# Mutations in a minibinder against archaeal ribosomal protein eS17

A glutamate flanked by lysines on one face of a helix marks this site on eS17, a protein of the archaeal small ribosomal subunit. Valines, leucines and two loops lie nearby, and a 74-residue minibinder meets them mainly with two helices. Every structure and every change in binding described here is computed, not measured.

Target sequence: MGKVRPENVKKVARELIKLNPEKFNNDFQNNKEMVNALTHTSSVKLRNRIAGYITSLLSTSSSEEEEEESEEGEVKEQS

Starting binder: NVEGYSMSELMAAIIRAAEEQNGNSAYLPVDGSRYSVIMMLTRLLPLEEKGDTEALEEFMSKMRKMIKWVEENQ

Each candidate is made from, and compared with, the incumbent, the best design so far.

## A12D

The first candidate puts aspartate in place of A12, on the binder's first helix, which only grazes target K11. Computed binding goes down, and the start remains the incumbent. D12 forms a salt bridge with K11, but binder S8 shifts its hydrogen bond from target N8 to K11, and binder I38 and M39 each lose a contact. These rearrangements may cost more than the charge pair returns.

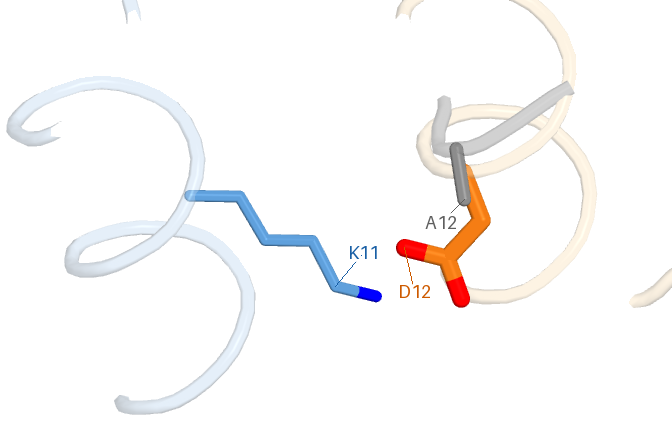
A12D beside target K11, with the old side chain gray, the new one orange and the target blue. Dashes in these pictures mark polar contacts in a single prediction; the text follows the consensus of the predictions, so the two can differ.

## E48D and E49Q

Two glutamates on the binder's second helix change together. E48 lies against target K3 and V4 and hydrogen-bonds to N8 and the R5 backbone, while E49 touches target V4 and L46 and hydrogen-bonds to S43. Predicted binding is greatly reduced, and the pair is dropped. The binder can no longer be placed reliably. Shortening one side chain and neutralizing the other may release this end of the helix, though their effects cannot be separated.

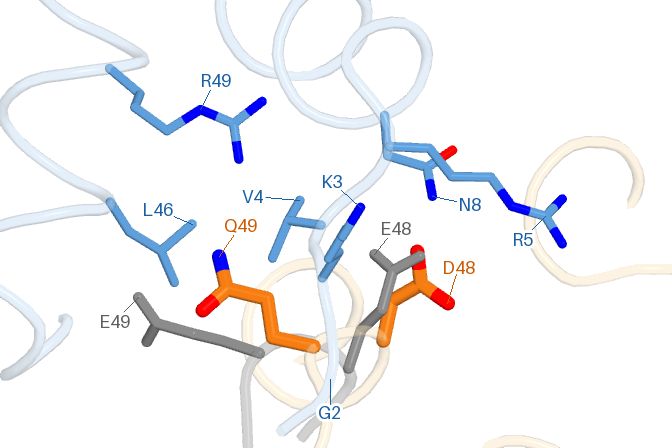
E48D and E49Q laid onto the earlier design's pose, near target K3, V4, R5, N8 and L46.

## P46I

Binder P46, in the second helix, rests on target L46 and here becomes isoleucine. Computed binding goes up, making this candidate the incumbent. I46 keeps that contact and also reaches target T41, although two hydrogen bonds disappear elsewhere. Proline lacks the backbone NH that a helix normally uses, so isoleucine probably suits the helix better while offering the target leucine a larger nonpolar surface.

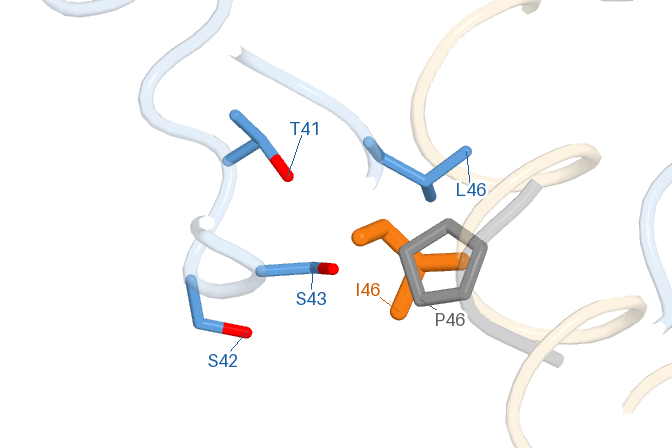
P46I with target T41, S42, S43 and L46.

## A12D on the P46I background

Binder A12, still just brushing target K11, again becomes aspartate. This time predicted binding is essentially unchanged, and the incumbent stays. The salt bridge forms again, while binder I15 loses its contact with K11. An exposed charge pair competes with water, which may be why it yields so little.

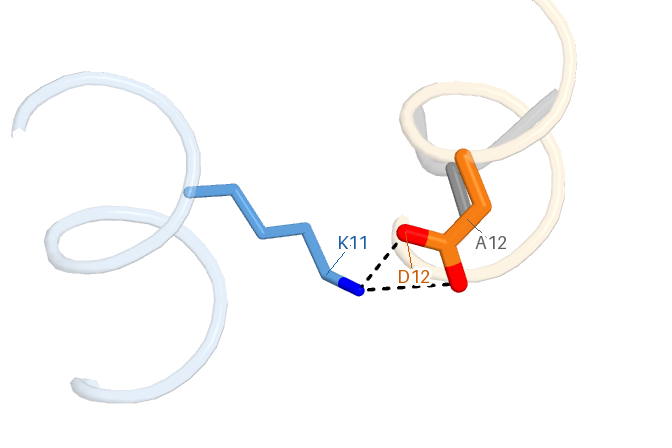
A12D next to target K11.

## M39Q

Glutamine replaces M39, a second-helix residue that lies against target T39 and H40. Computed binding holds about level, so the candidate is not adopted. Q39 gives up that packing for a hydrogen bond to the backbone of target L38, plausibly an even trade.

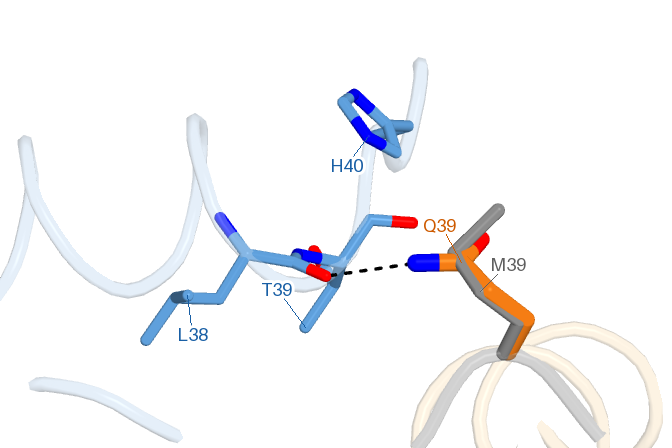
M39Q with target L38, T39 and H40.

## L45S and K50R

Binder L45, nestled among target N8, V12 and L46, becomes serine, and K50, which has no lasting target contact, becomes arginine. Computed binding goes down steeply, and neither mutation is kept. No dependable model of the complex emerges. Losing a large nonpolar side chain from the hydrophobic patch is the likelier cause, but L45S is not tested alone.

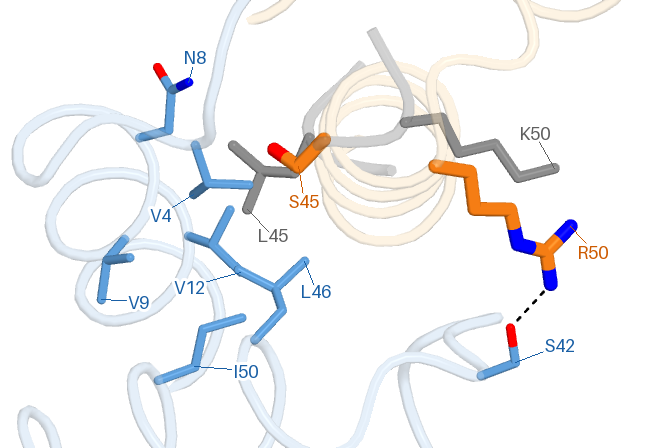
L45S and K50R with target residues including V4, N8, V12 and L46.

## E49T

Binder E49 now changes alone, to threonine. The glutamate lies along target V4 and L46 and hydrogen-bonds to S43. The result is a large reduction in predicted binding, and the incumbent stands. T49 instead touches target M1 and makes a backbone-to-backbone hydrogen bond with G2. Binder E48 loses its bond to target N8, and binder R34 comes up against target E15 and K18. Threonine seems too short to replace glutamate, whose stem packs while its tip accepts a hydrogen bond.

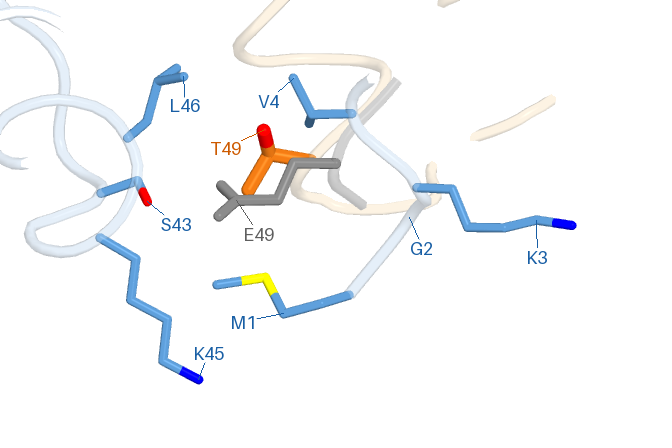
E49T with target residues including M1, G2, V4, S43 and L46.

## A12D and M39Q

This candidate combines two earlier mutations, at binder A12, which skims target K11, and M39, which leans on target T39 and H40. Predicted binding is improved, and both join P46I in the incumbent. D12 packs against K11 and forms the salt bridge, while Q39 makes only faint contact with H40. Neither mutation helps alone on this background, so the gain belongs to the pair. The contacts do not explain why.

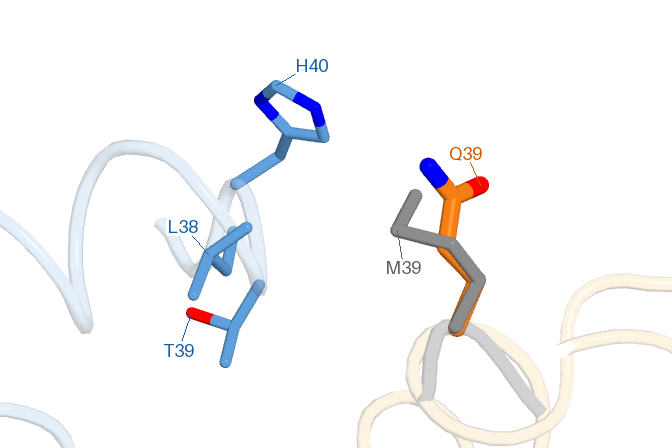
M39Q, one of the paired mutations, near target L38, T39 and H40.

## S25Y and E49V

Binder loop residue S25, in marginal contact with target L19, becomes tyrosine, and E49, the partner of target V4, S43 and L46, becomes valine. Computed binding goes down sharply, and the candidate is set aside. Y25 settles against L19. V49 keeps V4 and bonds through its backbone to target G2, but loses S43 and L46, and binder E48 again lets go of target N8. The resemblance to E49T points to position 49, without clearing the tyrosine.

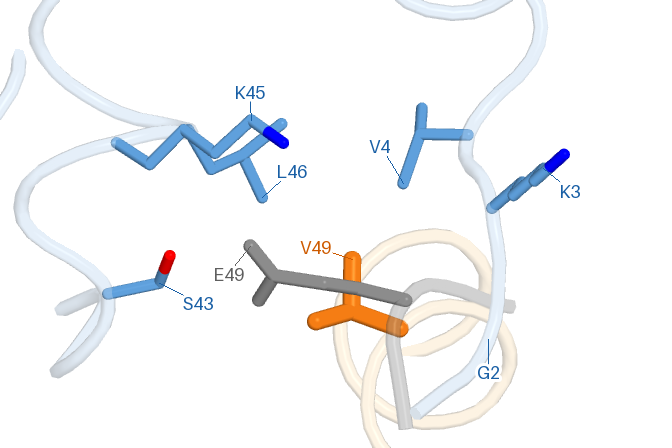
E49V with target G2, K3, V4, S43, K45 and L46.

## I15R

On the binder's first helix, I15 rests against target E15 and is changed to arginine. Predicted binding is reduced, so isoleucine stays. R15 still touches E15 but forms no salt bridge, and its charge ends up near target K18. Repulsion from that lysine is the likely cost, a reminder to look at an acidic residue's neighbours before offering it a positive charge.

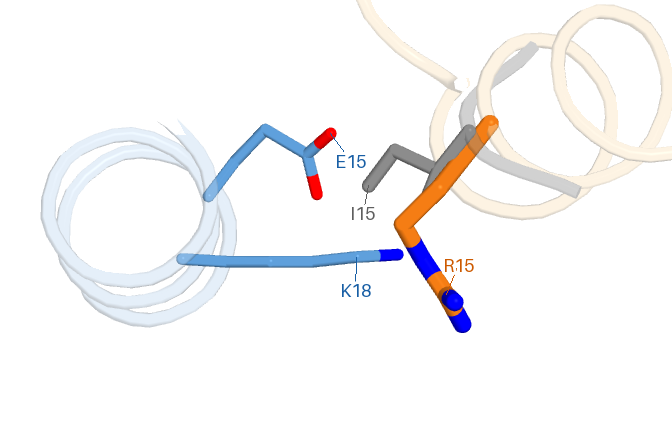
I15R with target E15 and K18.

## S25M

Methionine takes the place of binder S25, at the fringe of target L19. Computed binding goes down, and serine is retained. M25 finds no stable partner, and binder M7 loses contact with target N8. A flexible nonpolar side chain left in solvent may be a liability, though the contacts give no firm explanation.

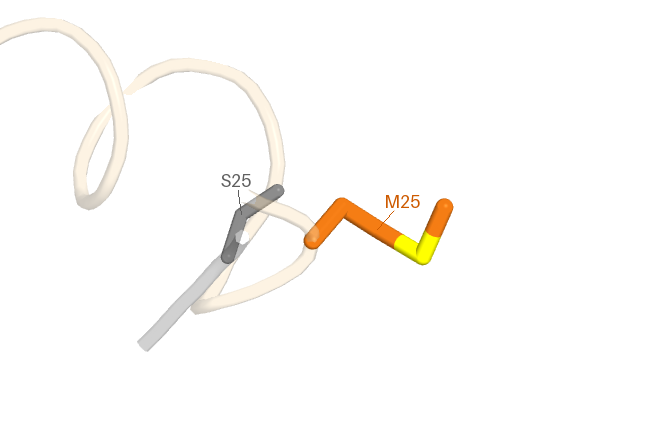
S25M in the binder loop, with no target residue close enough to draw.

## I46L

Binder I46, which sits against target L46, is swapped for its isomer leucine. Predicted binding hardly moves, and the incumbent keeps isoleucine. The new side chain meets the same target leucine. This suggests that the position needs aliphatic bulk compatible with a helix and cares little where the chain branches.

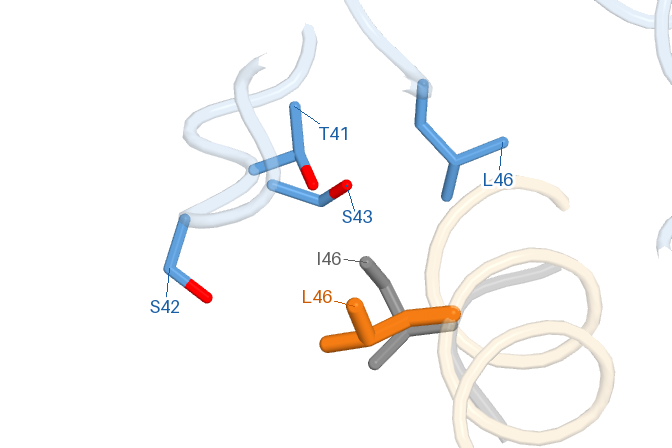
Binder I46L with target T41, S42, S43 and L46.

## N24D and T42I

Binder N24, a loop residue touching target K18, becomes aspartate, and T42, a second-helix residue touching target T39, becomes isoleucine. There is no clear change in computed binding, and neither is carried forward. D24 contacts target L19 instead of pairing with the lysine, while I42 stays on T39. Both positions may be tolerant, or their effects may cancel.

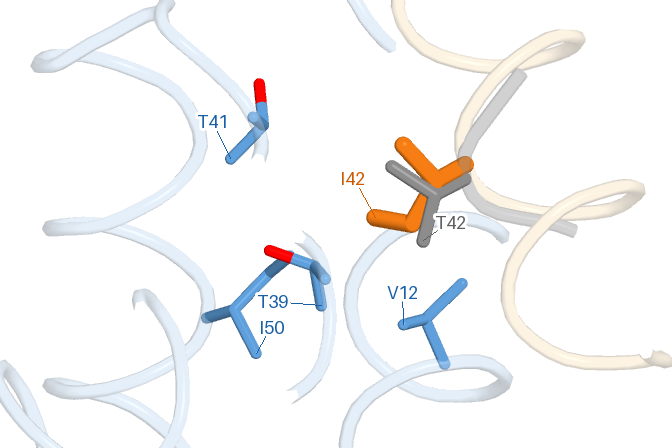
T42I with target V12, T39, T41 and I50.

## S33I and K50Q

Binder S33, on a strand with no consistent target contact, becomes isoleucine, and K50, which just reaches target G2, becomes glutamine. Predicted binding is strongly reduced, and both are discarded. Neither new residue engages the target. However, binder R34 now pairs with target E15 while approaching the like charge of K18, and binder M11 and D12 lose packing against target N8 and K11, respectively. The harm appears indirect and cannot be assigned to either mutation.

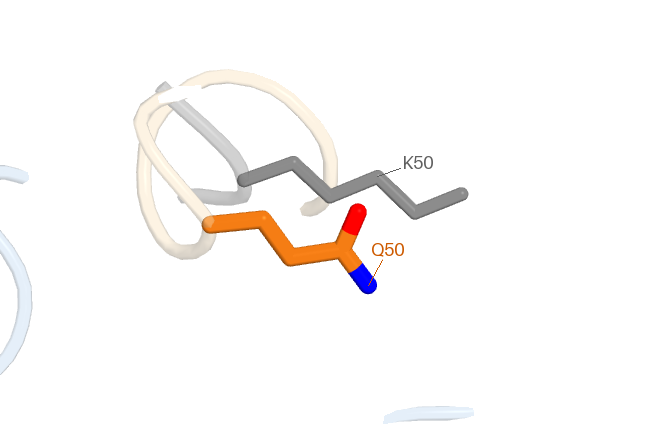
K50Q, with no target residue near enough to be shown.

## I38R

Arginine replaces I38, a second-helix residue that spans target E15, L16, L19 and T39. Computed binding goes down by a wide margin, leaving the incumbent in place. R38 keeps L16, touches target L38 and hydrogen-bonds to its backbone, but loses the other three contacts. This leucine-rich surface probably suits a compact hydrophobic group better than a long, charged one.

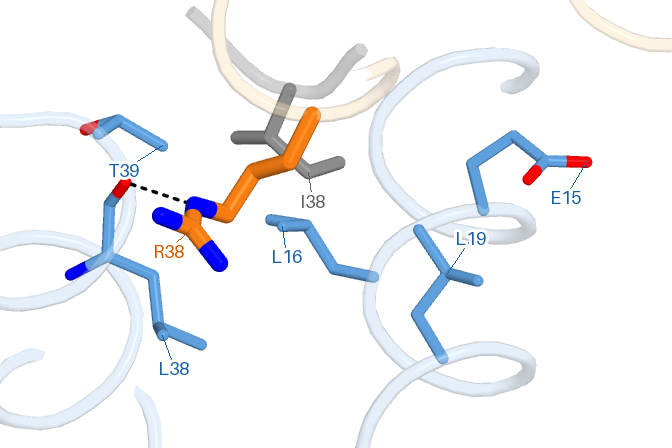
I38R with target E15, L16, L19, L38 and T39.

## S25Q

Binder S25, with its glancing contact to target L19, becomes glutamine. Predicted binding is about the same, and the mutation is not taken up. The binder shifts on the target, and Q25 only brushes target K18 and L19. A polar side chain may simply be comfortable at this edge without contributing much.

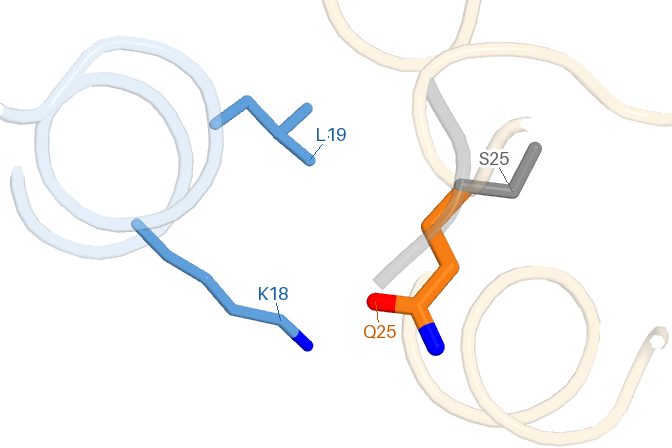
S25Q near target K18 and L19.

## A26L and E49G

Binder loop residue A26, lightly touching target L19, becomes leucine, while E49, in contact with target V4, S43 and L46, becomes glycine. The pair reduces predicted binding and is not kept. L26 makes no sustained contact, and G49 only skims target G2 and V4. Removing the glutamate is the probable cause, in line with the other variants at 49, though A26L may also matter.

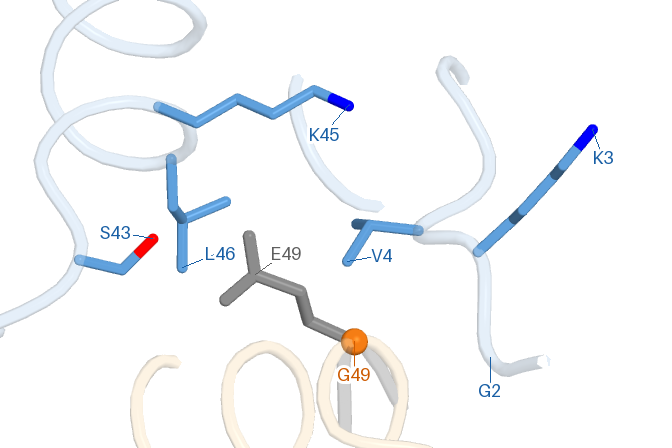
E49G with target G2, K3, V4, S43, K45 and L46.

## The design with A12D, M39Q and P46I

The highest-ranked design is the one that adds A12D and M39Q to P46I. Its predicted binding is greatly improved over the start, and its interface is modelled with confidence.

Final binder: NVEGYSMSELMDAIIRAAEEQNGNSAYLPVDGSRYSVIQMLTRLLILEEKGDTEALEEFMSKMRKMIKWVEENQ

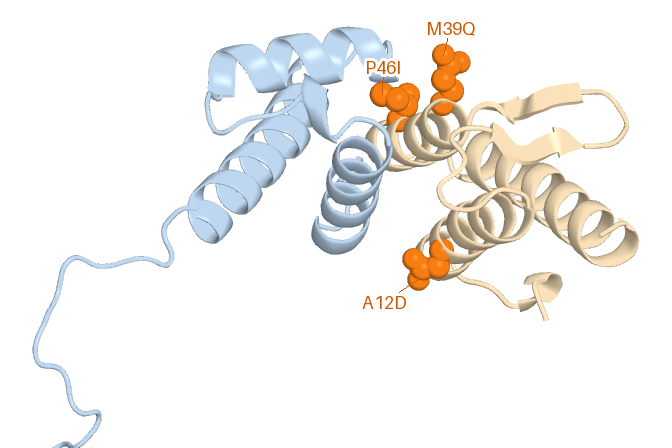
The whole final complex, with the target pale blue, the binder pale orange and the side chains changed by A12D, M39Q and P46I as orange spheres.

## What eS17 wants from a binder

The predictions favor a nonpolar face on the binder's second helix. I38 covers target L16 and L19, L45 sits on target V12 and L46, and position 46 meets that same leucine, better as isoleucine or leucine than as proline. Beside this face they favor two glutamates, with E48 hydrogen-bonding to target N8 and E49 to target S43. Every candidate that replaces E49 lowers computed binding, whereas the evidence for L45 and E48 comes from contacts and paired mutations.

On the first helix, the favored design lays M11 against target N8 and K11, sets I15 on target E15 and pairs E19 with target K18. An aspartate at binder position 12 bridges to target K11, but improves predicted binding only together with glutamine at 39. In the binder loop, serine or glutamine at 25 fares better than methionine.

The predictions argue against arginine at binder positions 15 and 38, despite the nearby target glutamate, and against shortening the side chains at 45, 48 and 49. They also disfavor S33I with K50Q, so even positions with little target contact call for care.